# Mutating an antibody Fv against a PepSY domain-containing protein

The target is a PepSY domain-containing protein from Aquificaceae: MKVLVILLFASLSFAGSYHDCIRNAVAIERAIEVARDYVGKPFKVWIGQSKRTGECYWKVNGTEGYIILKAETGEIIKFYRNR

The starting Fv, numbered sequentially along each chain: VH: DVQLQESGPSLVKPSQTLSLTCSVTGDSITSGRWSWIRKFPGNRLEYMGYVSRSGYIYYNPSLKSRISITRDTSKNQYYLDLNSVTTEDTATYYCANLRYGYWGQGTLVTVSA VL: DIVLTQSPATLSVTPGNSVSLSCRASQSVDILLHWYQQKSHESPRLLIKFADTRMSGIPSRFSGSGSGTDFTLSINSVETEDFGMYFCQQSFTDLRTFGGGTKLEIK

Co-folded model of the target and the binder:
Amino acid sequence: MKVLVILLFASLSFAGSYHDCIRNAVAIERAIEVARDYVGKPFKVWIGQSKRTGECYWKVNGTEGYIILKAETGEIIKFYRNR
Amino acid sequence: DVQLQESGPSLVKPSQTLSLTCSVTGDSITSGRWSWIRKFPGNRLEYMGYVSRSGYIYYNPSLKSRISITRDTSKNQYYLDLNSVTTEDTATYYCANLRYGYWGQGTLVTVSA
Amino acid sequence: DIVLTQSPATLSVTPGNSVSLSCRASQSVDILLHWYQQKSHESPRLLIKFADTRMSGIPSRFSGSGSGTDFTLSINSVETEDFGMYFCQQSFTDLRTFGGGTKLEIK
């Protein structure tokens, strides 16, 4: 009973971690606003989660590039310029 | 053509508030990020803060206790207030949109008794 | 704060010769490094965005390179109108920071 409950709690922690990403992220409008200075006109926005670290990111594709932001703060991680 | 123009007093006494206006023509101030930047004697540039498209405000942490940035979208203007100035705040003040490289001509503000 | 260190502080050059200006960041700024020219009594003029992208109207003798922490502005065959101050600026953080500048002067 207790061992099974612990294992179920650990599994729910991983699933709850992605739900926590969404809940703790800066608003989508904020992510798009930050991205506009770098990617041109944004056309795709989503939240990704690193399977390795559990960290969450806003990801934004635009006409001039692709940018990755920390989900909780909107800080830039990486920018890829289109060719 | 987008143009930015700073206006305000050129002389401010210590302990008073430095207040500047940036007037923007040729683009809406709700279209991007609009900044205040100052250049000290000796050519050191300091970023002061911005107002974003949605009205979000960012302040340089070193100024956060004394700075206010606001805007009036109906006048297409945004503003800088810097409180409790000292002679160390003597600088040329610029408004700018750094994404496109738009800068005002700059206005020298001298803080002197 | 991300510190941008520019070198040399002053660069003397005879028109027609080529020069390279250095900007080093205290931590990675990816390609989010931009170059400005500022002549006496003028506002800064954006030359290069994103390390290597020349702005419209900027002569092809200006070029930029680098990523991460080390960046270079190159001016091939310096012309007399090129003399003045050059600044780098990073946009990796909301707190934009500028380098101390390189003065390009006639030799």

All structures and effects described here come from a prediction model rather than experiments, and real binding may differ.

Round 1. The mutation was VL I31Y, in CDR-L1, where the isoleucine lay against F79 and R81 on a strand of the target. Given I31Y, the variant was expected to bind about as well as the starting design. The tyrosine kept the contact with R81 but not F79, and VH R53 lost a backbone hydrogen bond to target E33. The position seemed to have room for a ring without profiting from it, and the isoleucine stayed.

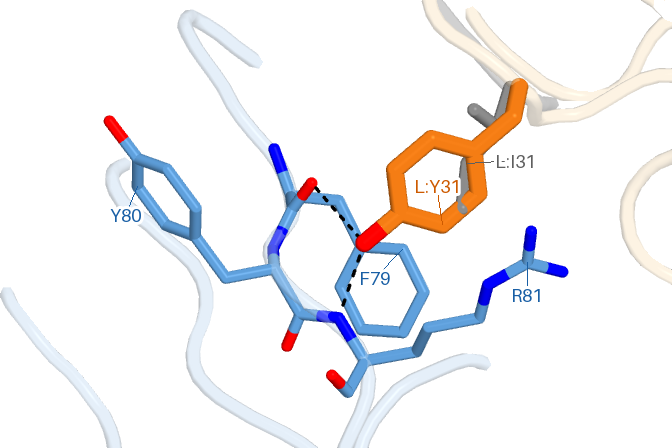
VL I31Y beside target F79, Y80 and R81, with the old side chain in gray, the new one in orange and the target's residues in blue. Dashes in these pictures mark polar contacts in a single prediction; a bond that most other predictions lack is treated as absent in the text.

Round 2. VH S52P changed a CDR-H2 serine that rested against E33, on the target's helix, and hydrogen-bonded to it. When S52P was modeled, the complex was stabilized, making this the best design so far. The proline only grazed E33. Elsewhere, VL F50 gained contact with target R81, while VL D94 lost its salt bridge to target R30. These contacts did not readily explain the gain, though proline restricts the backbone and may have held the loop in a useful shape.

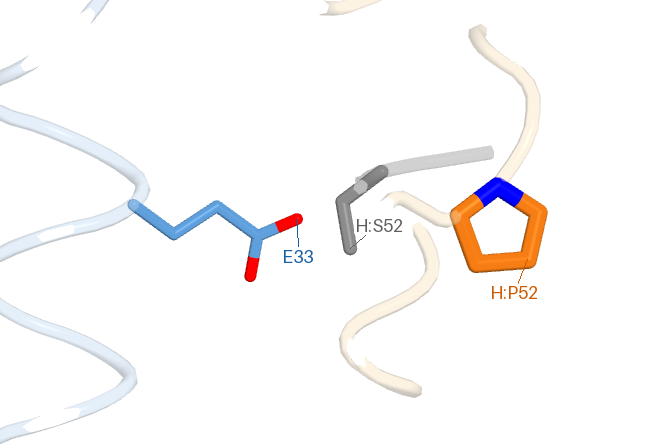
VH S52P with target E33.

Round 3. VL L32V shortened a CDR-L1 leucine that nestled against target Y38, I76 and F79. It seemed to diminish predicted affinity sharply, and was dropped. The model could no longer place the antibody on the target with confidence, so there were no new contacts to read. Valine is also hydrophobic, which suggested that this patch, where helix, loop and strand come together, needed leucine's particular reach and shape.

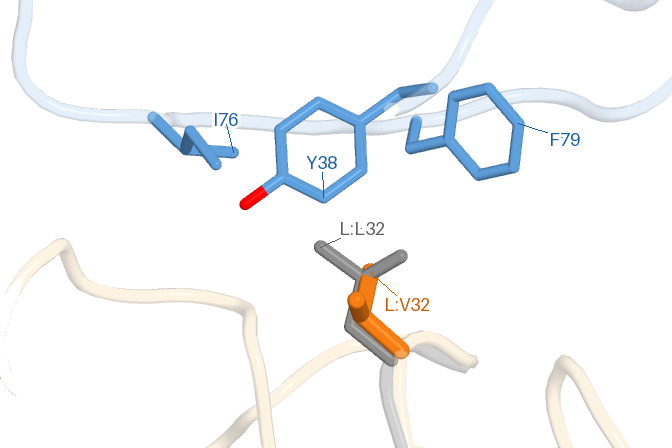
VL L32V overlaid on the earlier design's pose, with target Y38, I76 and F79.

Round 4. VL D30N removed a negative charge from CDR-L1. The aspartate had lain against target K78, forming a salt bridge with it and a hydrogen bond with the backbone of F79. Applied to the best design so far, D30N was predicted to be roughly neutral for binding. The asparagine only brushed those target residues, so the original interactions were probably worth little, as is common for salt bridges exposed to water. The aspartate was kept.

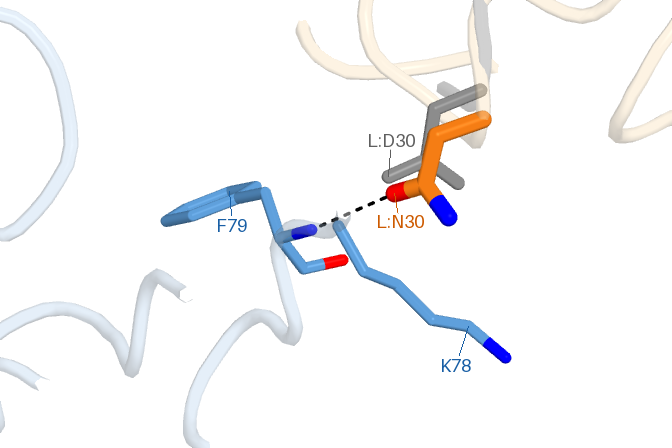
VL D30N with target K78 and F79.

Round 5. VL F92W enlarged a CDR-L3 ring that sat against I76, in a loop of the target. Predicted binding deteriorated badly, and the phenylalanine stayed. No reliable arrangement of the complex emerged. Tryptophan keeps the aromatic character but is wider and carries a polar NH group, so a plausible reading was that it did not fit the space beside I76.

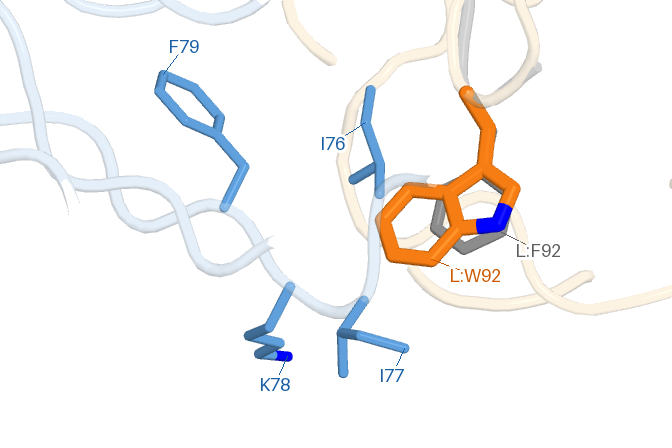
VL F92W overlaid on the earlier design's pose, with target I76, I77, K78 and F79.

Round 6. VH R33A cut a CDR-H1 arginine back to a methyl group. The arginine had pressed against D37 on the target's helix and formed a salt bridge with it. As a result of R33A, much of the predicted affinity was lost, and the mutation was rejected. The binding mode became uncertain. Alanine gave up both charge and length, so this round alone could not say which mattered more.

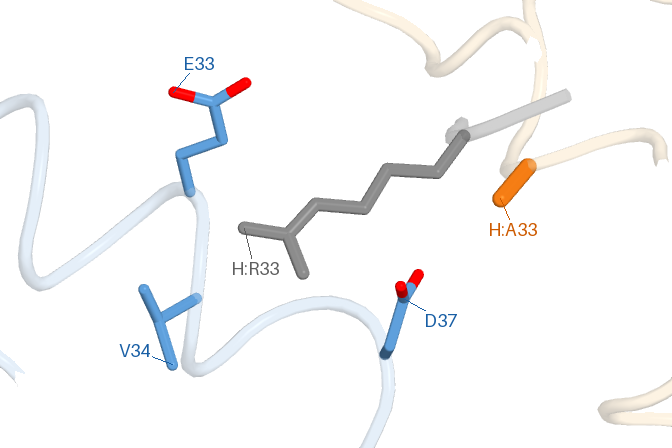
VH R33A with target E33, V34 and D37.

Round 7. VL L32W put a large aromatic side chain in place of the leucine touching target Y38, I76 and F79. Given L32W, the variant was expected to fall far short of the best design so far. As with valine, the model found no convincing way to dock it. With both a smaller and a larger hydrophobic residue faring poorly, the site looked like a close fit for leucine, which was retained.

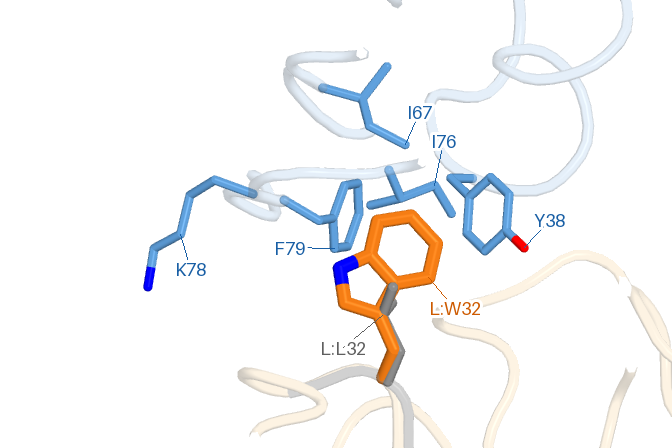
VL L32W overlaid on the earlier design's pose, with target Y38, I67, I76, K78 and F79.

Round 8. VH S54I replaced a CDR-H2 serine whose hydroxyl hydrogen-bonded to target E33. When S54I was modeled, the stability of the complex was essentially unaffected. The isoleucine made only glancing contact with E33, and VL D52 lost a salt bridge it had been making with target R83. Neither interaction appeared essential, but the change offered no advantage and was not carried forward.

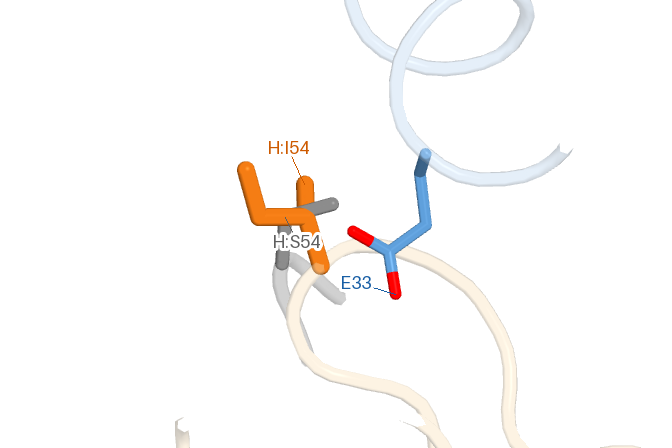
VH S54I with target E33.

Round 9. VH Y56K swapped out a CDR-H2 tyrosine that leaned on R30 in the target's helix. The mutation seemed to diminish predicted affinity, so the tyrosine stayed. The lysine made no consistent contact with the target. An aromatic ring offers arginine a flat surface to lie against, whereas a flexible, positively charged lysine would tend to avoid it, which probably accounted for the decline.

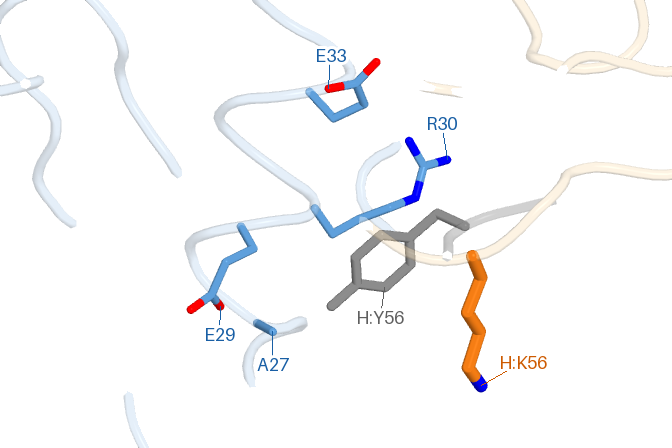
VH Y56K with target A27, E29, R30 and E33.

Round 10. VL S91E changed a CDR-L3 serine that made a backbone hydrogen bond with target Y38. Applied to the best design so far, S91E was predicted to disfavor binding strongly, and it was discarded. The model was left unsure how the proteins would meet. Glutamate would have brought a long, negatively charged side chain close to Y38 and the acidic D37, where repulsion or the cost of burying a charge may have been to blame.

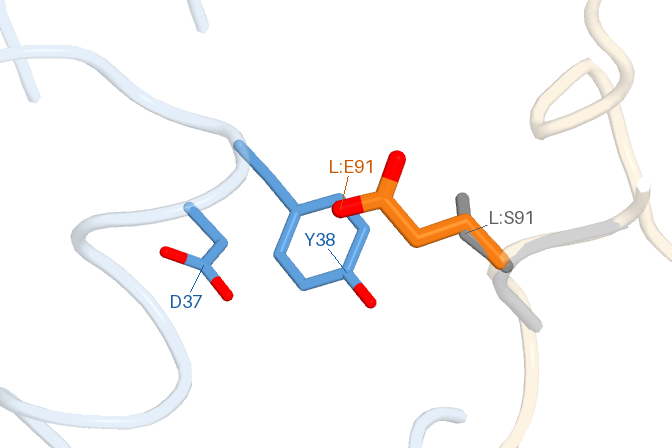
VL S91E overlaid on the earlier design's pose, with target D37 and Y38.

Round 11. VH R99T altered CDR-H3, where the arginine hydrogen-bonded to the backbone of target R36, lay against D37 and formed a salt bridge with E64. Computed binding deteriorated steeply, and the arginine was kept. The variant gave no trustworthy complex to inspect, leaving the cause open. Threonine is short and branches right next to the backbone, so it may have sat poorly against D37 or distorted the loop.

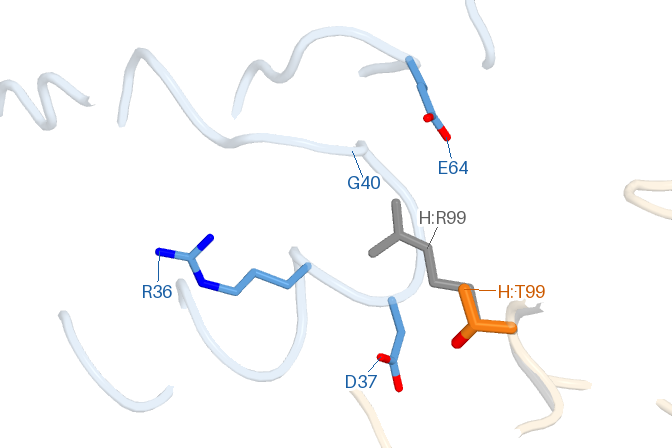
VH R99T overlaid on the earlier design's pose, with target R36, D37, G40 and E64.

Round 12. VH R33F put an aromatic ring in place of the arginine paired with target D37. As a result of R33F, predicted affinity fell a long way, and the mutation was set aside. Again the antibody had no well-defined position on the target. Phenylalanine supplied the bulk that alanine lacked but nothing to pair with a carboxylate, suggesting that filling the space was not enough.

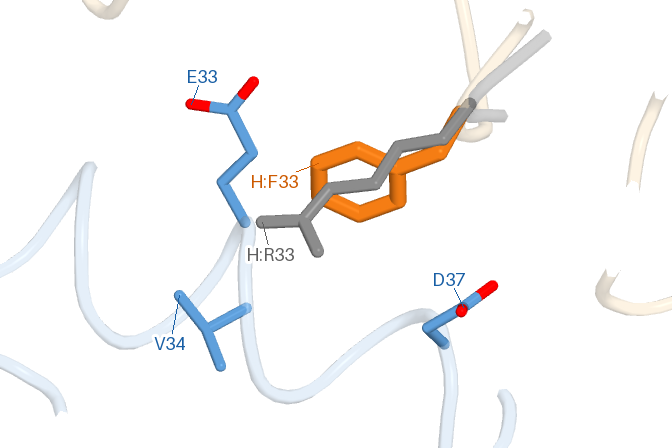
VH R33F with target E33, V34 and D37.

Round 13. VL R96L replaced a CDR-L3 arginine that formed a salt bridge with target D37 and a hydrogen bond with Y38. Given R96L, the variant was expected to bind far more weakly than the best design so far, which therefore stood. The model could not settle on a binding mode. Leucine can make neither interaction, and it probably left D37 short of a charged partner from the VL side.

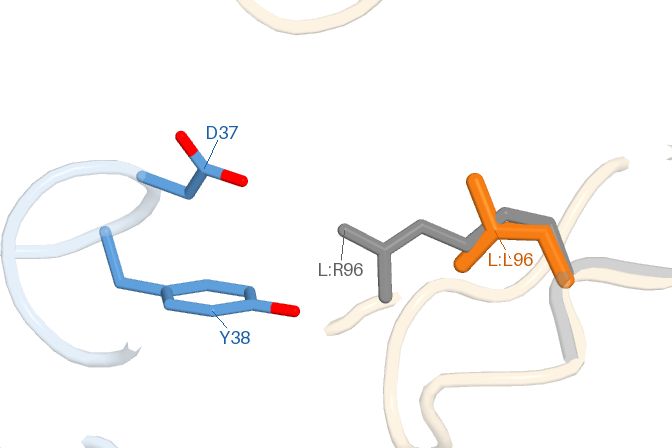
VL R96L overlaid on the earlier design's pose, with target D37 and Y38.

Round 14. VH R33M exchanged the arginine at target D37 for methionine, which is also long and flexible but uncharged. When R33M was modeled, the complex was severely destabilized, and the arginine remained. The placement of the antibody was again unreliable. Small, aromatic and flexible replacements had now all fared alike, pointing to arginine's charged, hydrogen-bonding tip as the feature that mattered.

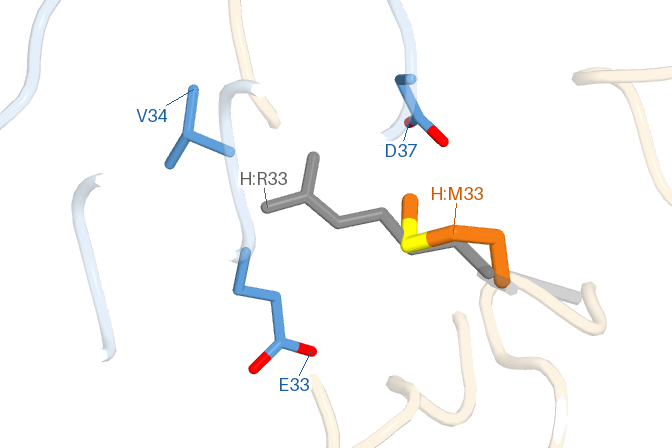
VH R33M with target E33, V34 and D37.

Round 15. VH R53Y changed a CDR-H2 arginine that made a backbone hydrogen bond with target E33 and lay against both E33 and the positively charged R36. The mutation seemed to enhance predicted affinity, and it joined VH S52P in the best design so far. The tyrosine kept the interactions with E33 while removing the like charge beside R36, and that relief was the likeliest reason. Elsewhere, VL D94 regained its salt bridge to target R30, VH R33 came near that same positive residue, and VH R99 lost its hydrogen bond to the R36 backbone.

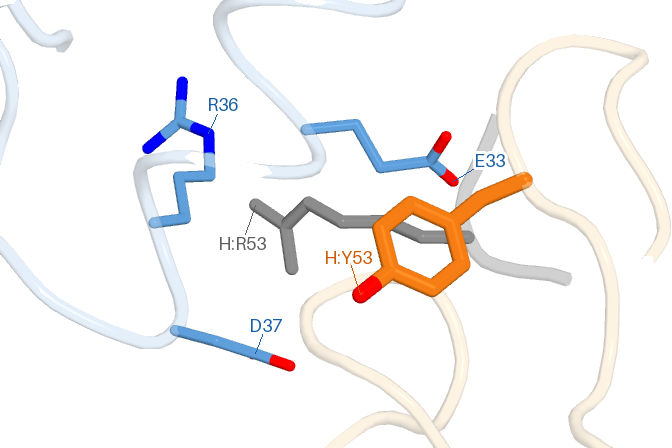
VH R53Y with target E33, R36 and D37.

Round 16. VH R99N revisited the CDR-H3 arginine, which now rested on target D37, hydrogen-bonded to its backbone and formed a salt bridge with E64. Applied to the best design so far, R99N made little difference to predicted binding and was not adopted. The asparagine kept only the close contact with D37, so the charge appeared dispensable here. The contrast with threonine might reflect side-chain shape, although the two were tested on different designs.

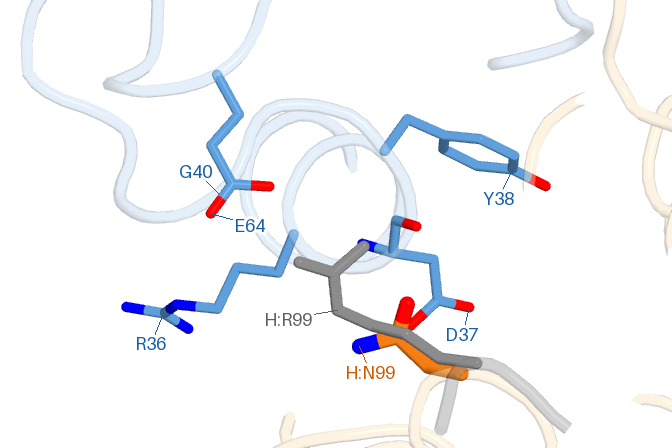
VH R99N with target R36, D37, Y38, G40 and E64.

Round 17. VL S91V placed a small hydrophobic residue at the serine that made a backbone hydrogen bond with target Y38. Predicted binding improved, and the mutation was carried forward. The valine preserved that bond and also nestled against Y38, whose ring probably suited a compact nonpolar neighbor much better than glutamate. VH R33 shifted its packing from target D37 to E33 and V34 while keeping its salt bridge. VH R99 traded its hydrogen bond to the D37 backbone for one to the R36 backbone, and lost its salt bridge to E64.

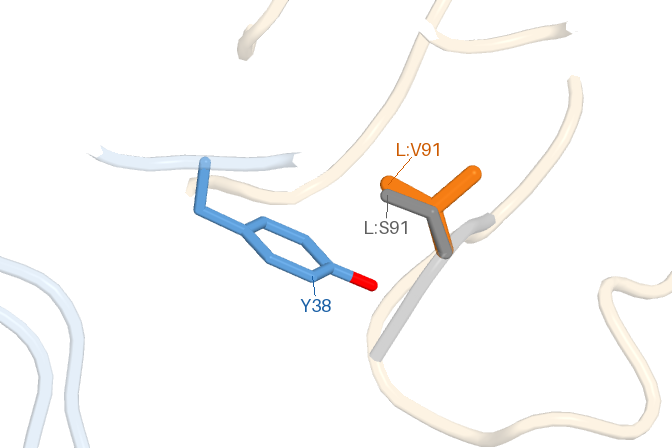
VL S91V with target Y38.

The best design overall combined VH S52P, VH R53Y and VL S91V. It was predicted to bind far better than the starting design, with a confidently modeled interface.

Its sequence: VH: DVQLQESGPSLVKPSQTLSLTCSVTGDSITSGRWSWIRKFPGNRLEYMGYVPYSGYIYYNPSLKSRISITRDTSKNQYYLDLNSVTTEDTATYYCANLRYGYWGQGTLVTVSA VL: DIVLTQSPATLSVTPGNSVSLSCRASQSVDILLHWYQQKSHESPRLLIKFADTRMSGIPSRFSGSGSGTDFTLSINSVETEDFGMYFCQQVFTDLRTFGGGTKLEIK

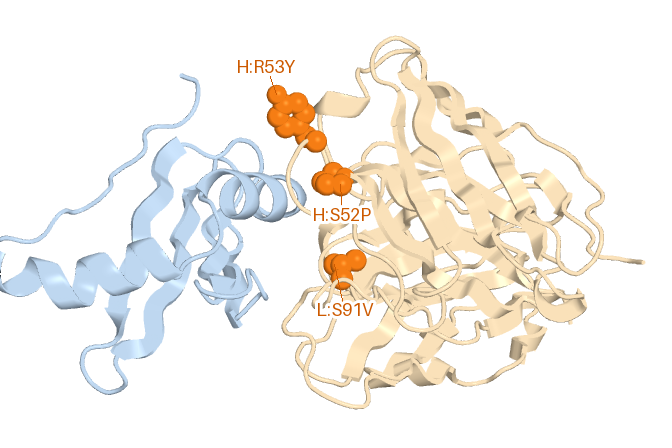
The final complex, with the target in pale blue, the binder in pale orange and the side chains that differ from the start as orange spheres.

Taken together, the predictions favored a binder that meets target D37 with positive charge and the neighboring hydrophobic patch with closely fitting side chains. D37 called for arginines at VH 33 and VL 96, and every uncharged replacement tried there was very costly. The patch formed by target Y38, I76 and F79 was best served by leucine at VL 32, phenylalanine at VL 92 and valine at VL 91, with VL F50 also lying against it throughout. The changes to avoid were tryptophan at VL 32 or 92, a shorter side chain at VL 32 and an acidic one at VL 91.

Along the target's helix, the predictions favored proline at VH 52 beside E33, and tyrosine over a positive residue at both VH 53 and VH 56, near target R36 and R30 respectively, although the VH Y56 contact was not evident in the final model. VH 99 accepted arginine or asparagine against D37, while threonine fared poorly. VL 30, VL 31 and VH 54 each tolerated the one substitution tried, so their contacts appeared to matter less than charge pairing at target D37 and a close fit around Y38.